Our starting design is a 93-residue helical minibinder that rests mainly two of its helices against the target, a GrxB family glutaredoxin from Pseudomonas.

The target's sequence: MKLYYYEHCPFSTKARMALGLKQLDATLQVLLYDDAATPERLVGKKTVPILVKDDGTAMTESLAIVHYLDHLDDRPMIEQAHSQAVTAWIESALPSFQQLGYPRWAQIGLKEMGSREAHALFVEKKSQIIGDFNAALSNSQQAIEDINHRLTLLVEMYGLDPVRPQLLLDDFNLFPILRGLSVTAGLEWPDSVRRYVDELSARVQVETFFSRAC

The starting binder's sequence: SIFSDEDIKALKALAKEYKENEKNRAAQNFIFGMAVLYLKENNPGASPKELVDKVLEVFSAEGAKVDVLQPLIDHILKLDDEGFKEDLLQYFY

In silico complex, binder last:
């Protein structure tokens, strides 16, 4: 099997989590951010993640890929339960996640931005959402305070258990957001949240950005 | 049109949230995207243009300024029915 993805992408991260959790063999290939031709050839649109199955057929939709991978071995490890509380938390954090994430992911040398042209396209497209990246970086303190507050709310409302025999869809929706935020220096991670991220990262074999934080 | 009174009421609530975030471009874009997604989920046969036009109509009628949304609108108008939700959300990630 082969997975086409971006290193920064939370949807791609869900597919990578399933591969790691299930210990499945797959070739992992990062696309350049400006490569529209490869996704269009495989699935008729520019999107990630894309899983090319062993029979050569391609599929998209991150949670559909997760479900497919979880059921390959007659040993599903992902419970379909999810909560509106976790969903609402993610949605509330998204503007600050974008403001902190996009400028920092563009600076840490991610493979999808490995050419000048791919990097420029990422900056162009994401500036349409958050405005000027330099301004976003200069105003980081408000977004950092927002995330710090939201992390304390997360401790109170969600049972963070990275060693639960079966993970939940909540874990697949939440971990990519927390992982993405790990690129931000100066966040105040509650001990339980930091432990959750670090232990789940090891279990699903998806590295965080803590060592590259800026 | 094909959109229910319940749909319109939900859009008015989202328009209020949108206006409360007038100084946060990212939040405004996300709220608009969520409004489109809400309509799509309750009206699976509606085209991207029908969805966008209805959200713009309701938001403008509620006094929302929507001039910063054109790149998101352009993204939505290109979407297929298959995979609509995740492809819409790709804009934000």
């Amino acid at each position: 099997m082969k997975l086409y993805y971006y290193e920064h992408c939370p949807f791609s991260t869900k597919a990578r989590m399933a591969l790691g959790l299930k210990q499945l063999d797959a070739t992992l290939q990062v696309l350049l951010y400006d490569d529209a031709a490869t996704p269009e050839r495989l699935v008729g649109k520019k999107t990630v993640p894309i899983l090319v199955k062993d029979d050569g057929t391609a599929m998209t939709e991150s949670l559909a890929i997760v479900h497919y991978l979880d059921h390959l071995d007659d040993r599903p490890m992902i419970e379909q339960a999810h909560s509106q509380a976790v969903t609402a938390w993610i949605e509330s954090a998204l503007p600050s996640f974008q403001q902190l994430g996009y400028p920092r992911w563009a600076q840490i040398g991610l493979k999808e931005m490995g050419s000048r042209e791919a990097h420029a396209l990422f900056v162009e497209k994401k500036s349409q959402i958050i405005g000027d990246f330099n301004a976003a970086l200069s105003n980081s303190q408000q977004a950092i305070e927002d995330i710090n507050h939201r992390l304390t709310l997360l401790v109170e409302m969600y049972g963070l258990d990275p060693v639960r025999p079966q993970l939940l869809l909540d874990d697949f929706n939440l971990f990519p957001i927390l992982r993405g935020l790990s690129v931000t220096a100066g966040l105040e991670w509650p001990d339980s949240v930091r432990r959750y991220v670090d232990e789940l990262s090891a279990r699903v074999q998806v590295e965080t950005f803590f060592s590259r934080a800026c | 049109s094909i959109f229910s009174d319940e749909d319109i009421k939900a859009l008015k609530a989202l328009a209020k949230e949108y206006k409360e975030n007038e100084k946060n471009r990212a939040a405004q874009n996300f709220i608009f995207g969520m409004a489109v997604l809400y309509l799509k989920e309750n009206n699976p046969g509606a085209s991207p243009k029908e969805l966008v036009d209805k959200v713009l109509e309701v938001f403008s009628a509620e006094g929302a300024k929507v001039d910063v949304l054109q790149p998101l609108i352009d993204h939505i108008l290109k979407l297929d029915d298959e995979g609509f939700k995740e492809d819409l959300l790709q804009y934000f990630y």

All structures and outcomes here are computed, and none has been checked by experiment.

The binder's second helix lies along target E91, L94 and P95 and reaches target I129. Its fifth helix runs past target F11, K45 and S62, and just beyond it the binder's terminal Y93 settles among hydrophobic side chains. Each step makes one or more swaps in the current lead, the best design so far.

We begin with Y93L. The tyrosine packs against target P10, F11, L94, F97 and I177. With leucine, the design is predicted to bind worse, so we keep the start. Of those five partners only P10 and F11 remain, which suggests that leucine is too small to span the pocket.

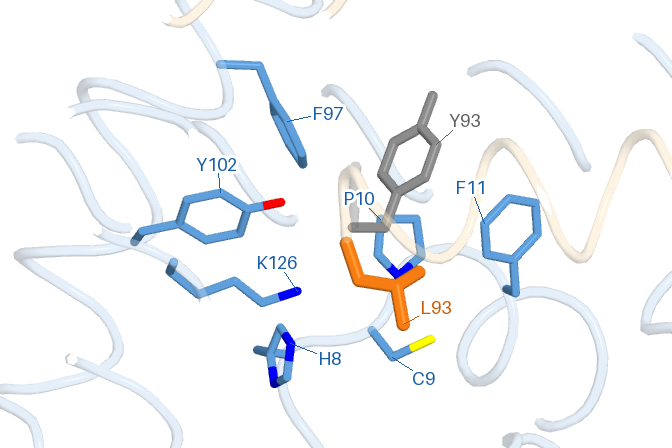
Y93L near target P10, F11, F97 and Y102, with the old side chain in gray, the new one in orange and target residues in blue. Throughout, dashed lines are the polar contacts of just the one model drawn; the discussion ignores those that don't recur across predictions.

Next comes Y93F, at the same tyrosine with its five packing partners. This swap is predicted to be neutral, and tyrosine stays. Phenylalanine reaches all five, so the ring seems to matter more than the hydroxyl.

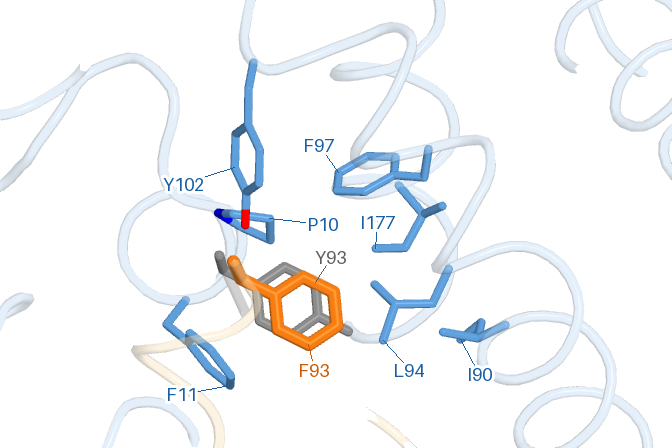
Y93F with target P10, F11, L94, F97 and I177.

Now consider R25M, in the second helix, where arginine leans on target I129. The modelled interface improves, and this becomes the current lead. Methionine touches target Q128 as well as I129. Arginine had no salt bridge to the target, and a flexible, uncharged chain probably suits this partly hydrophobic surface better.

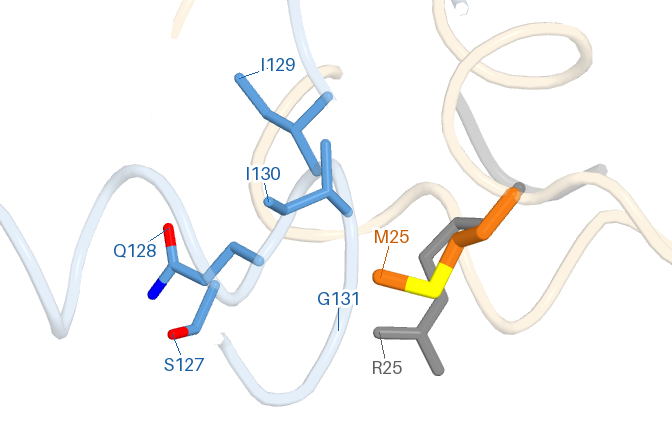
R25M beside target Q128, I129 and I130.

Further along that helix we make F30T. The phenylalanine lies against target E91 and L94. The result is expected to be a stronger binder, and we carry it forward. Threonine contacts target L94 and P95, and its neighbours gain partners: binder M25 meets target I130, binder A26 meets target Q99, and binder M34 meets target E91. Removing the bulky ring may let the helix settle more snugly.

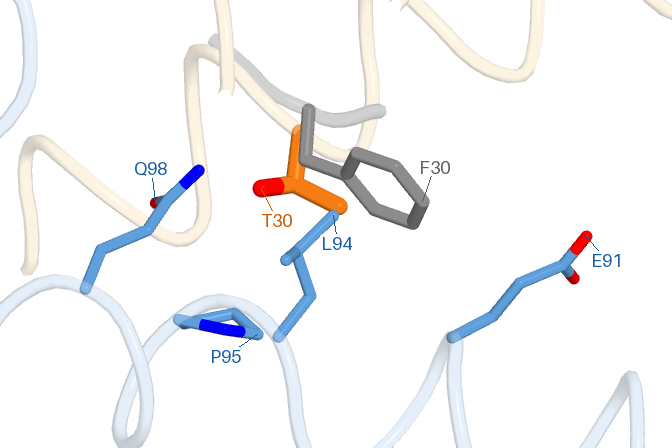
F30T with target E91, L94, P95 and Q98.

The following step is M34D, replacing the methionine that now rests on target E91. It is predicted to weaken binding, and methionine stays. Aspartate gives up the packing and puts a negative charge near the glutamate, so repulsion is a likely cause.

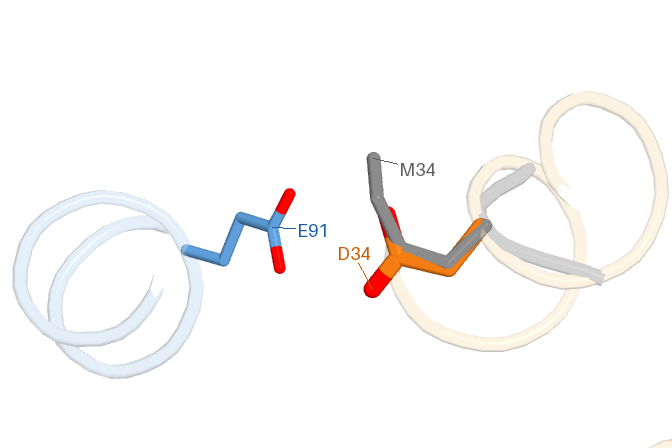
M34D next to target E91.

Then we try M34L+Y38R. Binder M34 touches target E91, while binder Y38 has no consistent contact with the target. The pair is predicted to be beneficial and joins the current lead. Leucine preserves the packing on E91, and arginine forms a salt bridge with it. Charge pairing is a plausible explanation, but since the swaps came together, we cannot credit either alone.

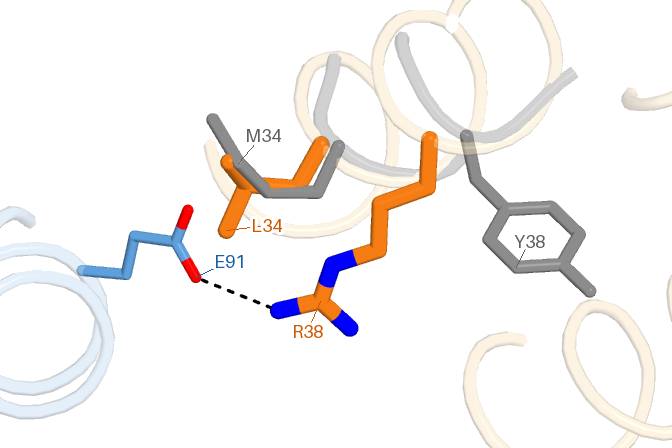
M34L+Y38R around target E91.

Across the interface, we turn to E82D+E86K. Binder E82, in a loop, only grazes target K45. Binder E86, in the fifth helix, packs against target F11, E61 and S62, and hydrogen-bonds to the serine's side chain and backbone despite the like charge of E61. The modelled interface deteriorates sharply, and both swaps are dropped. Aspartate makes no lasting contact, lysine keeps only E61, and binder L89 loses target F11. The missing serine bonds may be responsible, though this step cannot separate the two changes.

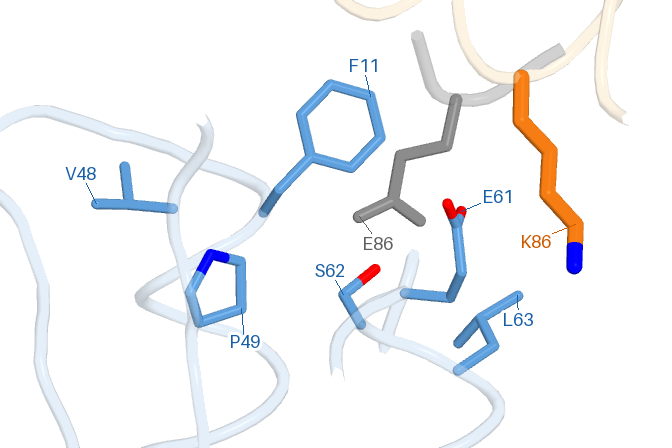
E86K near target F11, E61, S62 and L63.

We revisit Y93F in the current lead, where tyrosine still has the same five packing partners. Predicted binding is about the same, so tyrosine remains. Phenylalanine keeps all five, and one backbone hydrogen bond shifts from target K126 to Y102. Again the hydroxyl looks dispensable.

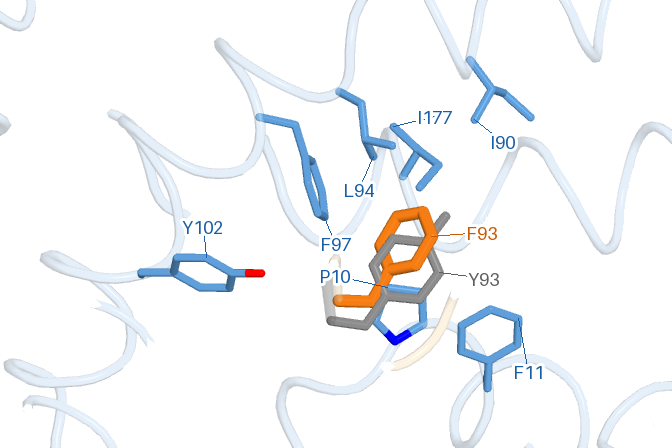
Y93F among target P10, F11, L94, F97 and I177.

Back in the second helix, we make A26R. The alanine nestles against target P95, Q99 and I130, and its backbone hydrogen-bonds to that of target I129. This design is predicted to bind far worse and is set aside. Arginine keeps the packing and adds a hydrogen bond to Q99, but the backbone bond disappears. Binder N24, M25 and A27 each lose a contact too, as though the long side chain were pushing the helix out of place.

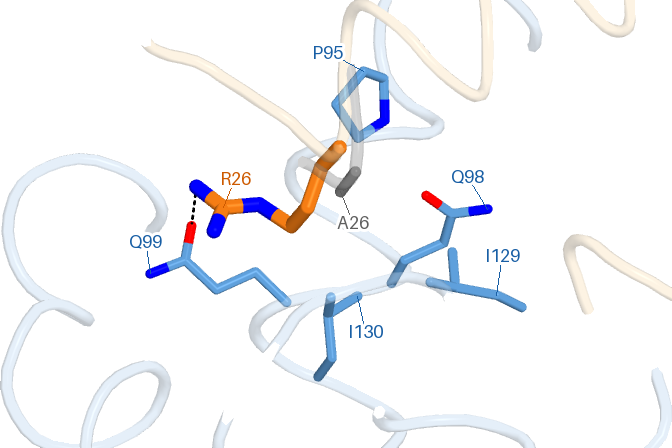
A26R with target P95, Q99, I129 and I130.

Our next swap, L89E, replaces a fifth-helix leucine that touches target F11. Its predicted effect is neutral, and we retain leucine. Glutamate still lies against F11, presumably using the hydrocarbon part of its side chain, while gains and losses elsewhere appear to balance.

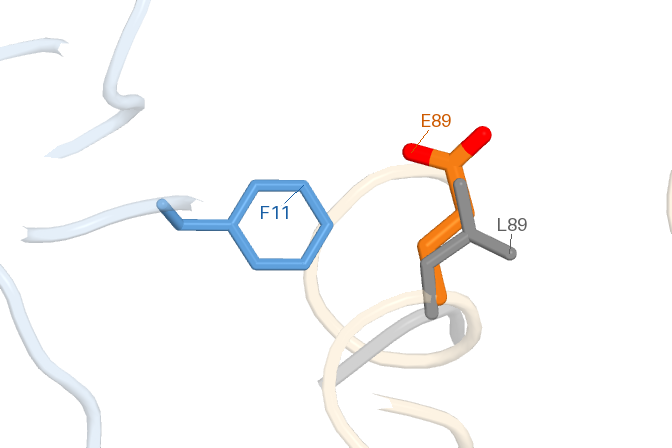
L89E beside target F11.

Now take A26K, at the alanine that sits against target P95, Q99 and I130. The variant is expected to be a much weaker binder, so alanine stays. No reliable placement emerges for the complex, leaving no new contacts to interpret. Together with arginine, this suggests little room for a long, positively charged side chain.

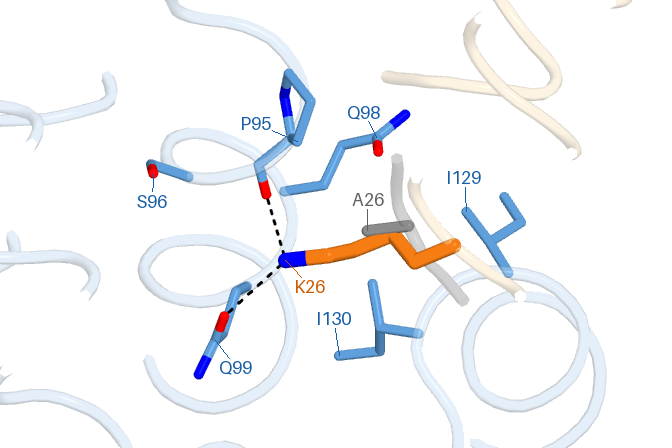
A26K near target P95, Q99, I129 and I130.

Another step combines A27L+L34A. Binder A27 touches target P95, and binder L34 touches target E91. Together they are predicted to be strongly deleterious, and neither is kept. The new leucine still meets P95, but the new alanine falls short of E91. Binder A26 also loses target Q99, and binder N29 loses target I129. The cause could be crowding at 27, lost packing at 34, or both.

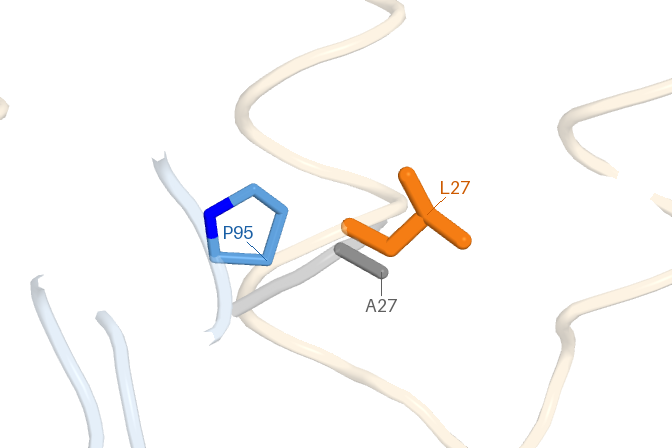
A27L against target P95.

In the fifth helix we try Y91H. This binder tyrosine packs on target I129, with a backbone hydrogen bond to target K126. The modelled interface is essentially as good as before, and the current lead stands. Histidine preserves both contacts, so a smaller ring seems sufficient.

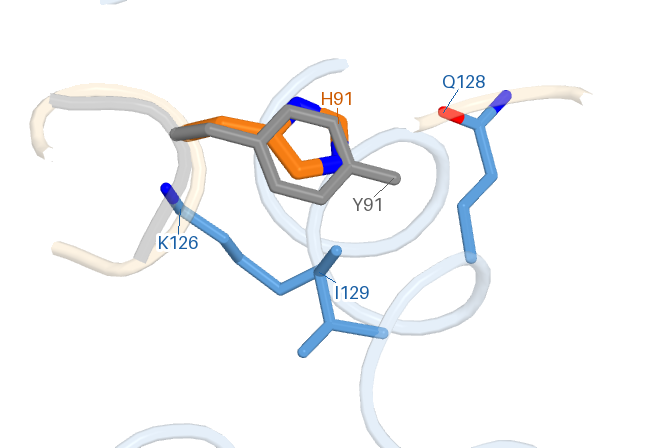
Y91H with target K126, Q128 and I129.

Next door is F92I. The phenylalanine packs against target Q98, and its backbone hydrogen-bonds to target Q98 and Y102. The swap is predicted to strengthen binding, and we adopt it. Isoleucine itself keeps only the backbone bond to Q98, but binder T30, Q90 and Y91 gain hydrogen bonds to target Q98, K126 and Q128, respectively. Binder Y93, meanwhile, loses several contacts. A smaller side chain may let its neighbours adjust, although the contacts do not clearly explain the gain.

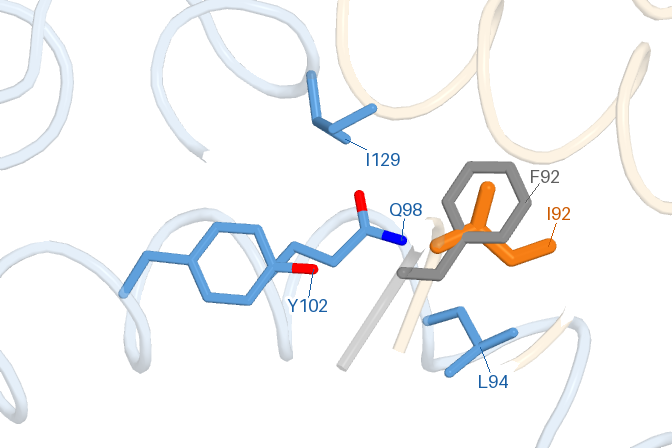
F92I with target L94, Q98, Y102 and I129.

We then make E86R, on its own, at the glutamate that packs on target F11 and E61 and bonds to target S62. The design is predicted to bind worse, so glutamate stays. Arginine touches E61 but brings its positive charge near target K45. Like lysine, it loses F11 and both serine bonds, suggesting that these outweigh any relief of repulsion from E61.

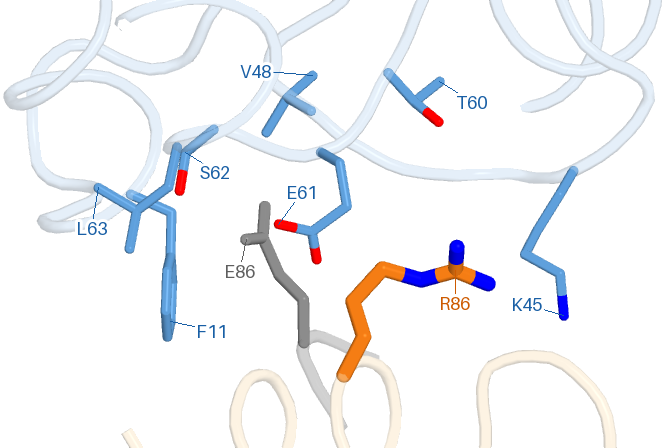
E86R near target F11, K45, E61 and S62.

The best design overall therefore carries R25M+F30T+M34L+Y38R+F92I. It is predicted to bind far better than the start, with a confidently modelled interface.

Its sequence: SIFSDEDIKALKALAKEYKENEKNMAAQNTIFGLAVLRLKENNPGASPKELVDKVLEVFSAEGAKVDVLQPLIDHILKLDDEGFKEDLLQYIY

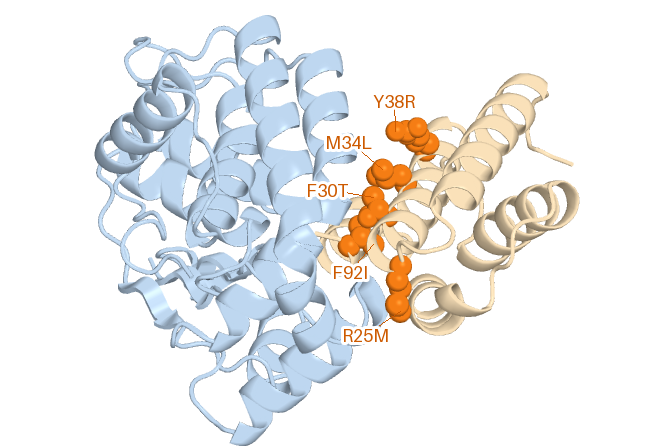
The whole final complex, with the target in pale blue, the binder in pale orange and side chains that differ from the start as orange spheres.

So what does this target want from a binder? Along the second helix, the predictions favor methionine at 25 against target Q128 to I130, alanine at 26 for a close backbone approach, and compact threonine at 30. Facing target E91, they favor leucine at 34 together with arginine at 38.

At the other end, they favor glutamate at binder position 86 to bond with target S62, isoleucine over phenylalanine at 92, and an aromatic ring at 93 for the pocket around target P10, F11 and L94. Binder positions 89 and 91 tolerated the alternatives tried. Binder D87 and Q90 also contact the target, but were never varied.

The changes to avoid, by these predictions, are long basic side chains at binder positions 26 and 86, an acid at 34, leucine at 93, and enlarging 27 while shrinking 34.